Interviewer: Which surface does this nanobody cover on its target, a MoaF-like domain-containing protein from Comamonadaceae?

The target sequence is MNDDKTLPPFAGRTFEVRYGETMTALNIYAADGQTMRYEVTAGPFKGATAEVRYQAEALGPGLYALSWQEADQGTVVHVDDFEGGHSRSYYTTAGHDFVRMAGTLREVAAA

The starting binder is QVQLQESGGGLVQAGGSLRLSCTTSGFPVDRFDVSWFRQAPGEEREFVGEIVRITGITRYADSVKGRFTISRDNAKNTFYLQMNSLKTEDTAVYYCARIGYEEEDGNTIIYLDPWGQGTQVTVSS

Structure prediction before any mutation:
Amino acid sequence: MNDDKTLPPFAGRTFEVRYGETMTALNIYAADGQTMRYEVTAGPFKGATAEVRYQAEALGPGLYALSWQEADQGTVVHVDDFEGGHSRSYYTTAGHDFVRMAGTLREVAAA
Amino acid sequence: QVQLQESGGGLVQAGGSLRLSCTTSGFPVDRFDVSWFRQAPGEEREFVGEIVRITGITRYADSVKGRFTISRDNAKNTFYLQMNSLKTEDTAVYYCARIGYEEEDGNTIIYLDPWGQGTQVTVSS
């Protein structure tokens, strides 16, 4: 019998996402399976950080849709393939610009 | 014509305070955000913080949280960076910039344009 409260497999783990030259970030998933902290490590927004409360839906083995709202009310959806090492980000800014990024996703050591 | 002008830089002792101004003109009022960045000698330009024009919500780089505060005066098309508890590592040219977005092959490139001219902040020990 499967546990109905199974945490996402990325809970408690840290990943680097790299979207070309636009952005590289660390996504640090809390063990609670509900919060993630990101830190932008490269690109024009290097140094930006946030802690967000995300929802995740399994779309297939290792493949997840993640969504959250930024503190400024911008909205983010990722389609992340944790097994294949790919990430797609769909971000509507608070100013109504629509940002689409595709890139790589790899696990890194916890900070 | 979109224009940005920073002012208020100078020399200040560690532990001191300084307030920078960014005056904007020519902006479509509801379409663009203007944010603060800095560049230390020999380093890449880095994000400092921003204020969302419509909501007034602010966010900051971890290196300045609790020490820097962004505010604005919409009537004057000006926003401010109040810098407190300054450290020598805060020494940099400070810029305000518009955040721009461009599509390339179905992906978005984020760039900063236009820039202000920058204002030097030097924090001495």

Designer: It covers several strands and adjoining loops. The binder's framework and CDR3 loop surround target Phe45, CDR3 pairs with the target strand bearing Val99 and Arg100, and CDR2 rests against target Asp72 and Ala94. Numbering is sequential along each chain, with no antibody scheme. Every structure and binding outcome here is computed, and none is measured.

Interviewer: Binder Arg31, in CDR1, has no lasting target contact. Is the mutant with asparagine in place of Arg31 worse at binding than the start?

Designer: No, it is predicted to be equivalent, so the start remains the running best. Asparagine finds no partner either, which probably explains the tie, although binder Val52 loses contact with target Ala94.

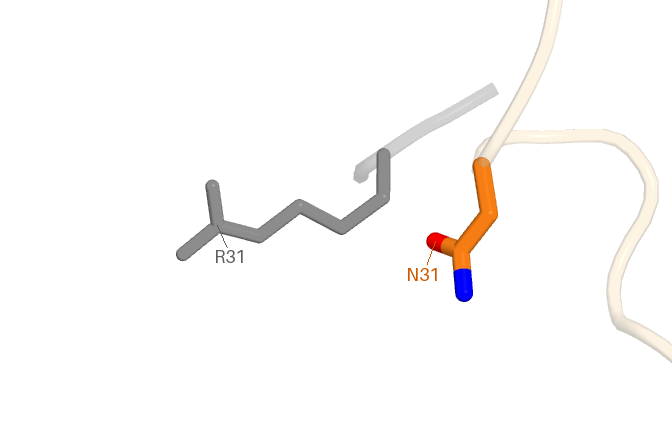
Asparagine (orange) in place of binder Arg31 (gray), with no target residue (blue in other close-ups) near enough to draw. The close-ups each come from a single predicted structure, whose polar contacts are dashed; the text goes by what most predictions agree on, which may be fewer bonds.

Interviewer: In CDR3, Ile109 only grazes target Thr22. Does leucine in place of Ile109 hurt binding?

Designer: No, predicted binding is essentially unchanged, and Ile109 stays. Leucine grazes the same residue, as seems natural for such similar side chains. The salt bridge from binder Arg59 to target Glu70 disappears without evident cost.

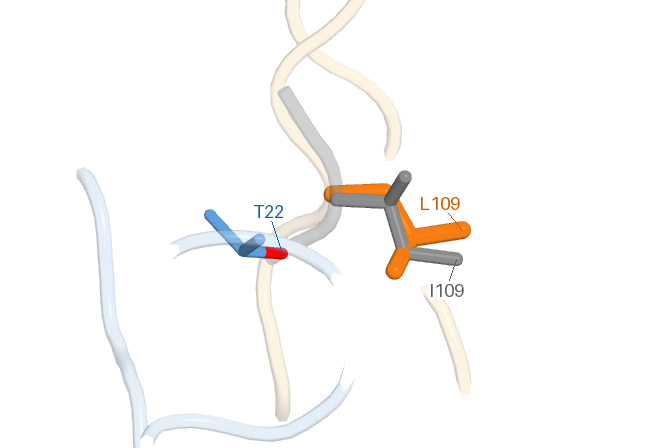
Leucine in place of binder Ile109, beside target Thr22.

Interviewer: Also in CDR3, Ile99 lies against target Phe45, Tyr101 covers target Thr93, Asp97 and Val99, and Glu103 forms a salt bridge with target Arg100. Where does a mutant with valine in place of Ile99, valine in place of Tyr101 and isoleucine in place of Glu103 land?

Designer: Far below the running best, with no reliable predicted placement. The smaller valines may leave gaps, but no single change can be blamed.

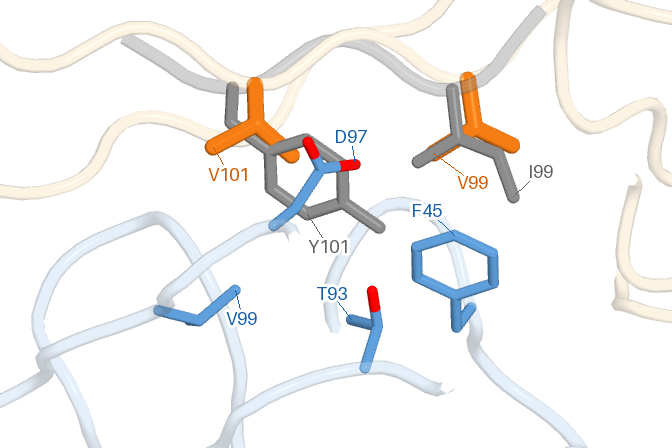
Valines in place of binder Tyr101 and Ile99, with target Phe45, Thr93, Asp97 and Val99.

Interviewer: Binder Thr108 touches target Val99 and hydrogen-bonds to target Thr22 and the Arg100 backbone. With aspartate in place of Thr108, asparagine in place of Ile99 and leucine in place of Ile109, is binding better, worse or the same?

Designer: Much worse in the prediction, and no convincing complex forms. The leucine is harmless alone, so suspicion falls on the polar asparagine and charged aspartate beside hydrophobic target residues.

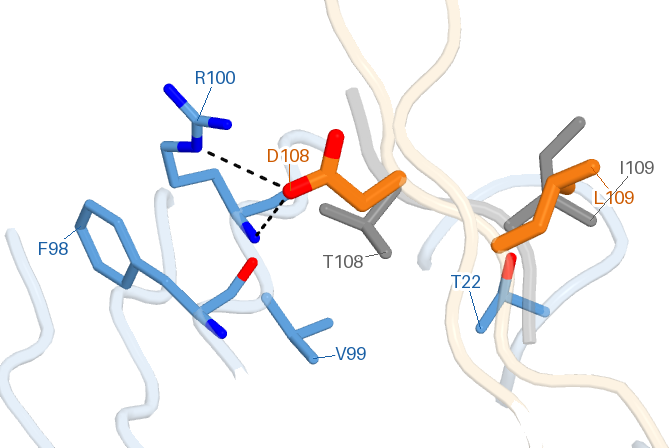
Aspartate and leucine in place of binder Thr108 and Ile109, with target Thr22, Val99 and Arg100.

Interviewer: Arg53, in CDR2, has no consistent partner. Could lysine in place of Arg53 weaken the interaction?

Designer: Unlikely; it is predicted to strengthen it, and this becomes the running best. Lysine rests on target Gly95 and forms a salt bridge with target Asp97. Both side chains are positive, so lysine's slimmer tip probably fits better. Meanwhile, binder Val52 leaves target Asp72, and binder Arg59 loses its bridge to target Glu70.

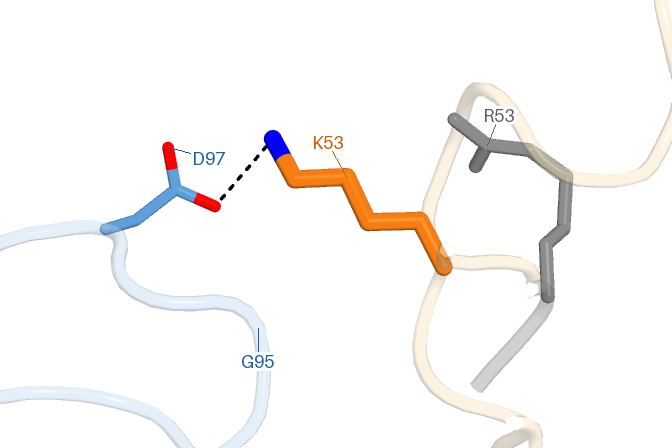
Lysine in place of binder Arg53, near target Gly95 and Asp97, with the old binder overlaid on the new pose.

Interviewer: Binder Arg59 now only skims target Asp72 and its surroundings, Asn107 skims the area around target Met101, and Ile110 contacts target Thr22, Phe45 and Val99. Is the mutant with glutamate in place of Arg59, isoleucine in place of Asn107 and valine in place of Ile110 worse?

Designer: Yes, it is predicted to be worse. Ile107 gains contact with target Met101, but Glu59 puts negative charge near target Asp72, and Val110 no longer reaches target Val99. Repulsion and lost packing plausibly outweigh the gain.

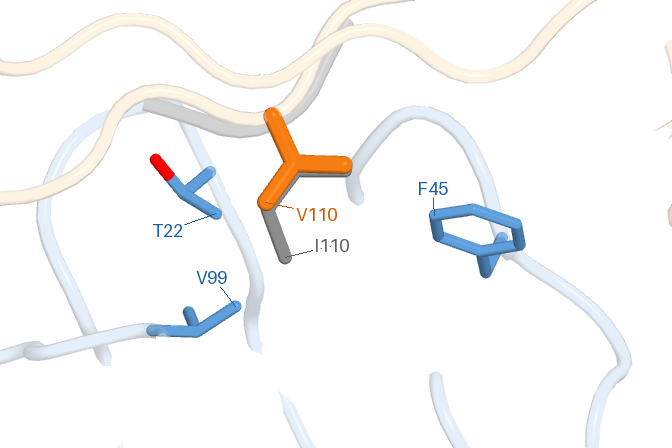
Valine in place of binder Ile110, with target Thr22, Phe45 and Val99.

Interviewer: Binder Asp33, in CDR1, sits near target Asp97, the partner of binder Lys53, while Gly106 in CDR3 brushes target Arg100. Do asparagine in place of Asp33, aspartate in place of Lys53 and glutamate in place of Gly106 hurt?

Designer: Yes, they hurt predicted binding. Asn33 and Asp53 hold no steady contacts, and Glu106 merely brushes target Arg100. Losing the lysine's salt bridge probably costs more than relieving Asp33's repulsion returns.

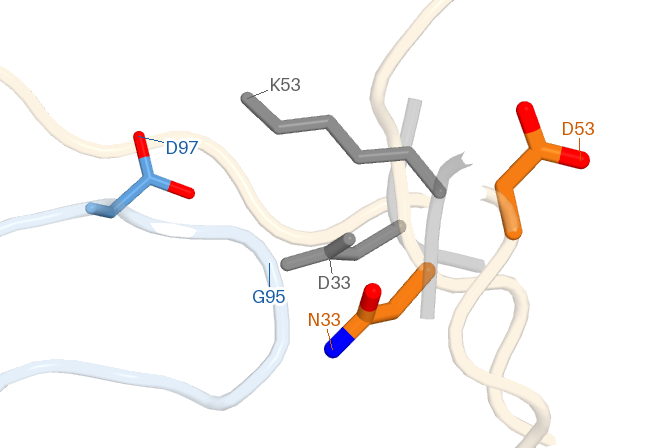
Aspartate and asparagine in place of binder Lys53 and Asp33, with target Gly95 and Asp97.

Interviewer: Binder Val52 touches target Ala94, Ile99 meets target Phe45, and Asn107 hardly reaches the target. Where do alanine in place of Val52, proline in place of Ile99 and leucine in place of Asn107 land?

Designer: Above the running best in the prediction, so all three carry forward. Ala52 and Pro99 keep those contacts, while Leu107 settles against target Met101 and Ala102. Binder Ile57 also gains target Gln73, and binder Leu112 gains target Phe45. Extra hydrophobic packing may explain the improvement, though no change is isolated.

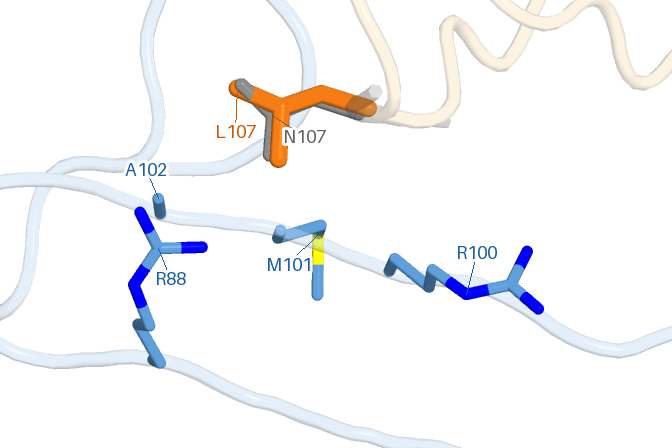
Leucine in place of binder Asn107, with target Arg88, Arg100, Met101 and Ala102.

Interviewer: Binder Lys53 and Tyr101 both meet target Asp97, and Thr108 bonds to target Arg100. With threonine in place of Lys53, glutamate in place of Tyr101 and glutamine in place of Thr108, is binding better, worse or the same?

Designer: Far worse, as modelled, with no dependable binding position. Removing a positive charge and adding a negative one near target Asp97 could be responsible, as could disturbed strand pairing.

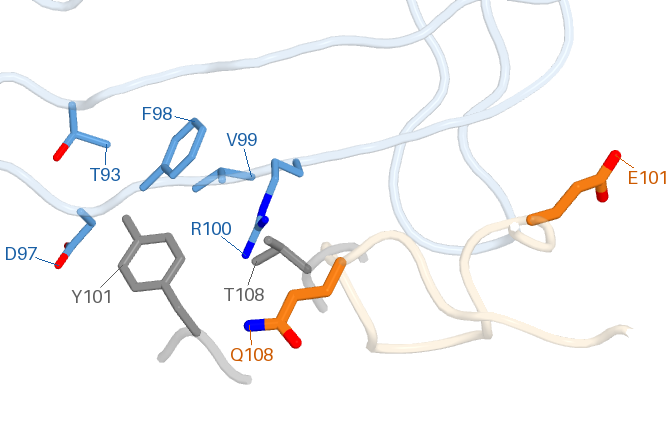
Glutamine and glutamate in place of binder Thr108 and Tyr101, with target Asp97, Val99 and Arg100.

Interviewer: Binder Ala52 sits against target Ala94. Could methionine in place of Ala52 weaken the interaction?

Designer: Yes, it is predicted to weaken it. Methionine only grazes target Asp72, while binder Ile54 and Ile57 lose target His96 and Gln73, respectively. A space that accepts alanine or valine may be too tight for a long side chain.

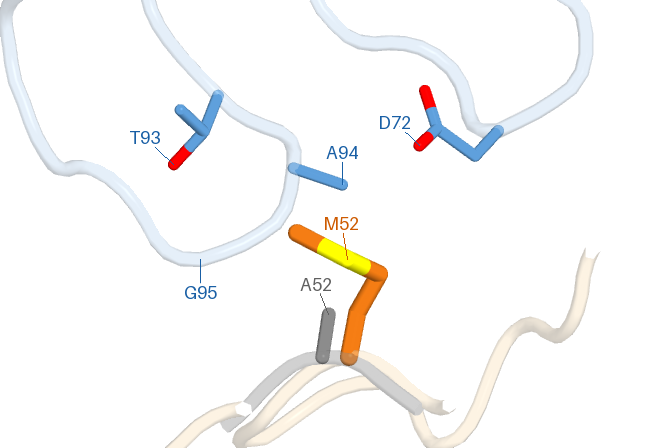
Methionine in place of binder Ala52, with target Asp72, Thr93, Ala94 and Gly95.

Interviewer: Take binder Ala52 again, with Tyr101 on target Asp97 and Val99, and Gly106 near target Arg100. Is the mutant with valine in place of Ala52, leucine in place of Tyr101 and serine in place of Gly106 worse?

Designer: Yes, it is predicted to be much worse, and its placement is uncertain. Earlier designs accommodate Val52, so losing the aromatic ring or glycine's flexibility seems the likelier cause.

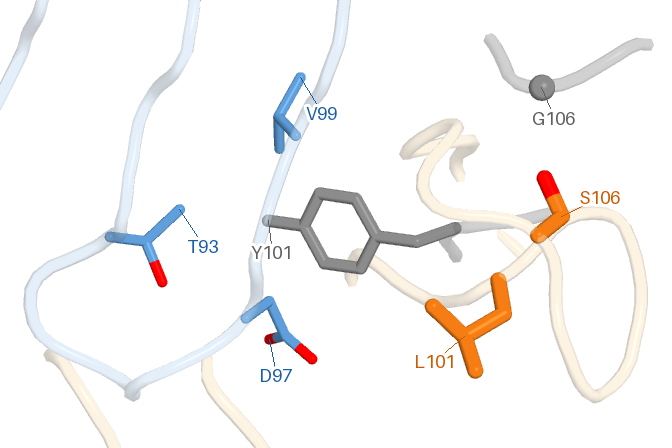
Leucine and serine in place of binder Tyr101 and Gly106, overlaid on the earlier pose, with target Thr93, Asp97 and Val99.

Interviewer: Binder Tyr101 and Thr108 both touch target Val99, and Ile110 now contacts target Thr22, Pro44 and Phe45. Do lysine in place of Tyr101, aspartate in place of Thr108 and tyrosine in place of Ile110 hurt?

Designer: Yes, computed binding suffers. Asp108 keeps the backbone bonds to target Arg100 and adds a salt bridge there. Lys101 engages target Phe98 but brings positive charge near that same arginine, and Tyr110 covers target Phe45 and Val99 while giving up Thr22 and Pro44. Repulsion and altered packing may outweigh the new bonds.

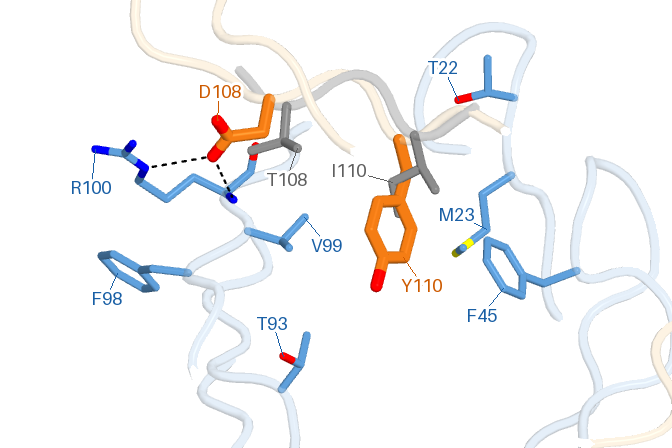
Aspartate and tyrosine in place of binder Thr108 and Ile110, with target Thr22, Phe45, Val99 and Arg100.

Interviewer: Ser35, in CDR1, lightly touches target Phe45, while binder Leu107 and Thr108 line the target strand from Val99 to Ala102. Where do arginine in place of Ser35, glutamine in place of Leu107 and tyrosine in place of Thr108 land?

Designer: Far below the running best, without a trustworthy predicted complex. Arginine and tyrosine may crowd the interface, and glutamine may pack less well than leucine.

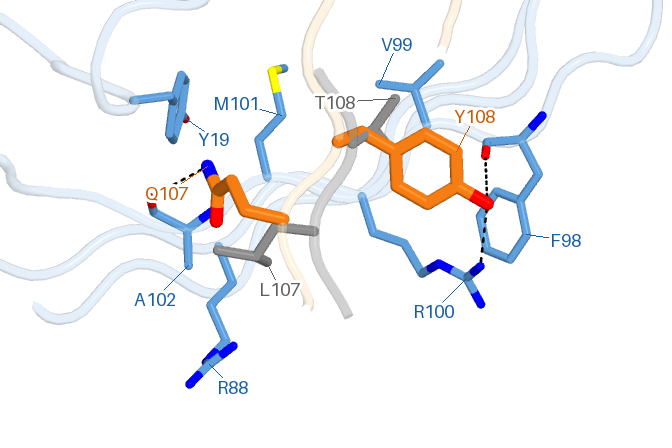
Tyrosine and glutamine in place of binder Thr108 and Leu107, with target Val99, Arg100, Met101 and Ala102.

Interviewer: Leu112, in CDR3, contacts target Pro44 and Phe45. Is tyrosine in place of Leu112 better, worse or the same?

Designer: Worse, by prediction. Tyrosine keeps only target Pro44, binder Phe37 and Pro99 also lose target Phe45, and binder Arg59 loses a hydrogen bond to target Tyr38. The bulky ring probably disrupts the cluster around Phe45.

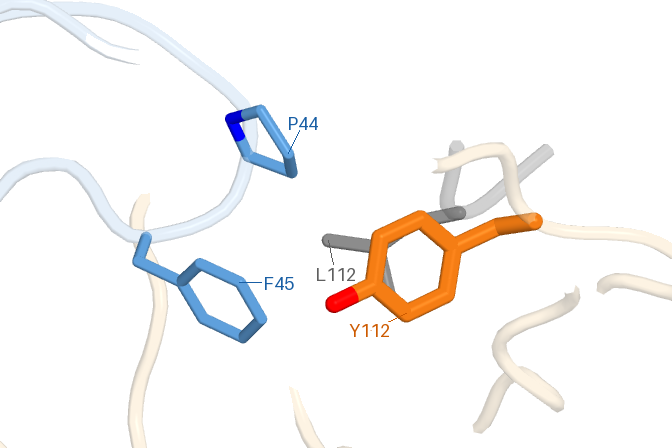
Tyrosine in place of binder Leu112, with target Pro44 and Phe45.

Interviewer: Ile57, in CDR2, leans on target Asp72 and Gln73. Could leucine in place of Ile57 weaken the interaction?

Designer: Unlikely; modelled binding strengthens, making this the running best. Leucine keeps the same partners, while binder Glu44 loses a salt bridge to target Lys46, Arg59 its bond to target Tyr38, and Leu112 its contact with target Phe45. The contacts do not explain the gain.

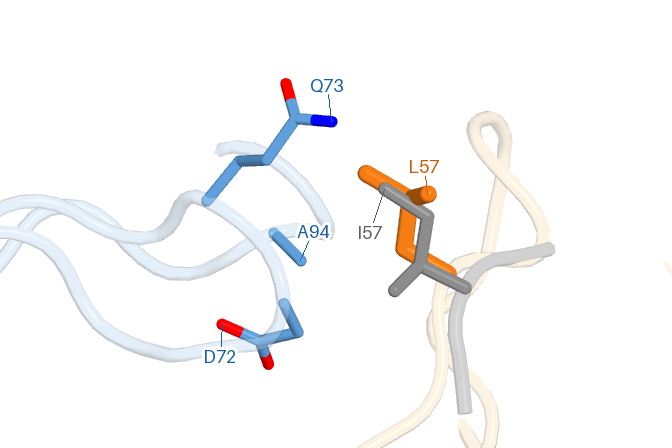
Leucine in place of binder Ile57, with target Asp72, Gln73 and Ala94.

Interviewer: Binder Thr58 brushes target Asp72, while Ile110 and Leu112 rest on the loop holding target Pro44. Is the mutant with tyrosine in place of Thr58, valine in place of Ile110 and aspartate in place of Leu112 worse?

Designer: Yes, far worse in the prediction, which finds no reliable arrangement. Shortening one hydrophobic side chain and charging another probably suits this nonpolar patch poorly, though the tyrosine may contribute.

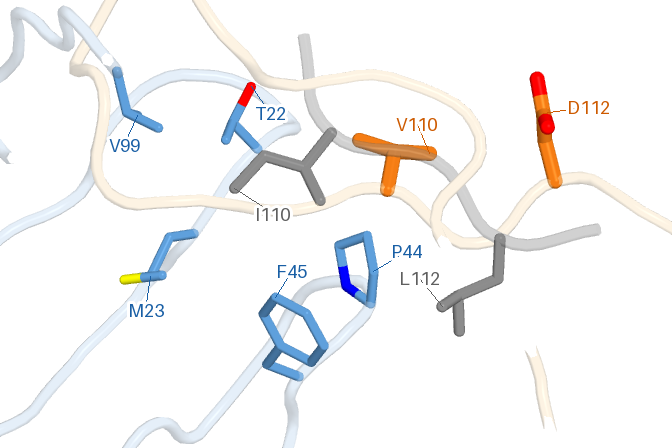
Valine and aspartate in place of binder Ile110 and Leu112, overlaid on the earlier pose, with target Thr22, Pro44 and Phe45.

Interviewer: Binder Glu103 now has no stable target contact. Does serine in place of Glu103 hurt?

Designer: Yes, predicted binding falls sharply. Serine has no partner either. Contacts shift elsewhere: binder Phe47 loses target Gly47 and binder Thr55 loses its bond to target Ala94, while binder Lys53 and Ile54 gain contacts with target Gly95. These shifts do not readily explain so large a drop.

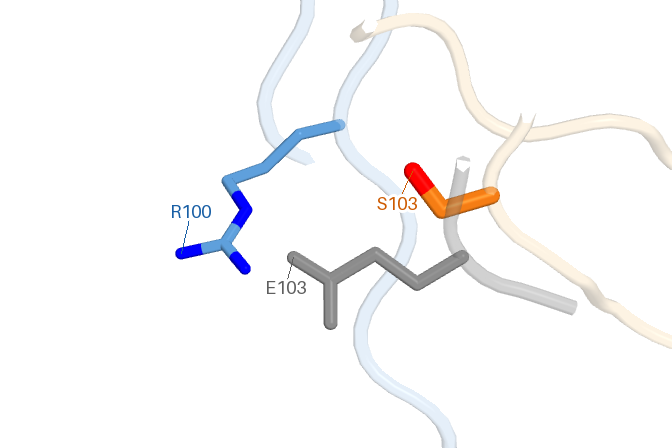
Serine in place of binder Glu103, with target Arg100.

Interviewer: Binder Ser35 still just reaches target Phe45. Where does threonine in place of Ser35 land?

Designer: Below the running best, as computed. Threonine presses against target Phe45, but binder Phe37 loses that contact. The added methyl group may displace a more useful aromatic interaction.

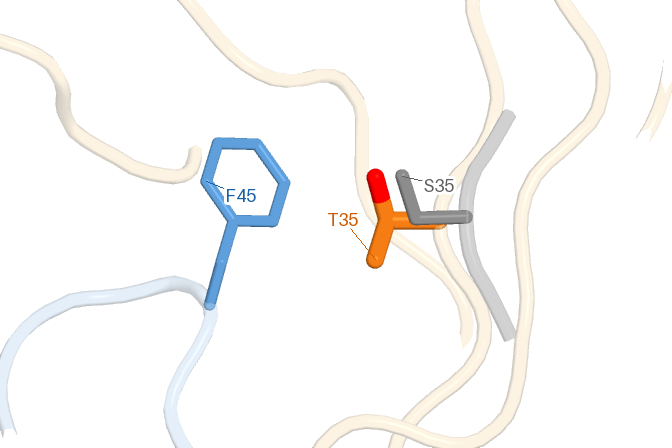
Threonine in place of binder Ser35, beside target Phe45.

Interviewer: Which design ranks highest overall?

Designer: The one carrying Ala52, Lys53, Leu57, Pro99 and Leu107. It is predicted to bind far better than the start, with a confidently modelled interface.

Its sequence is QVQLQESGGGLVQAGGSLRLSCTTSGFPVDRFDVSWFRQAPGEEREFVGEIAKITGLTRYADSVKGRFTISRDNAKNTFYLQMNSLKTEDTAVYYCARPGYEEEDGLTIIYLDPWGQGTQVTVSS

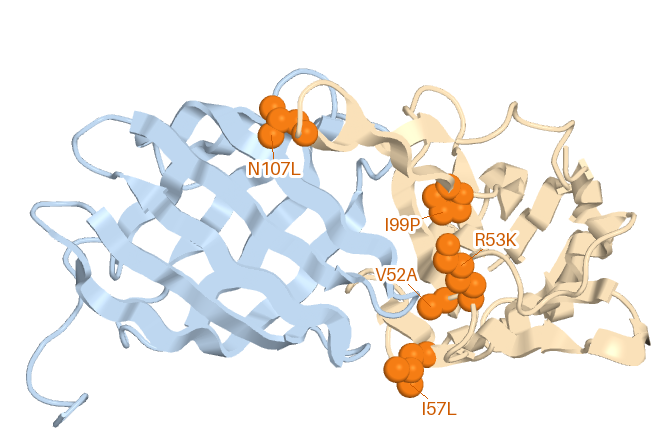
The final complex, with the target pale blue, the binder pale orange and side chains that differ from the start as orange spheres.

Interviewer: What does this target want from a binder?

Designer: The predictions favor a close hydrophobic fit around target Pro44 and Phe45, supplied by binder Phe37, Phe47, Pro99, Ile110 and Leu112. Along the target strand from Asp97 to Ala102, they favor the binder's aromatic Tyr101, hydrophobic Leu107 and hydrogen-bonding Thr108, although these positions only ever change alongside others. In CDR2, they favor a small residue at 52, leucine at 57 and lysine at 53, facing target Asp97. Binder Arg59 and Asp62 add salt bridges to target Asp72 and Arg37, respectively.

They disfavor extra bulk at binder positions 35, 52 and 112 and, less certainly, acidic side chains facing target Asp72 or Asp97. They also argue against replacing binder Glu103 simply because it has no steady contact.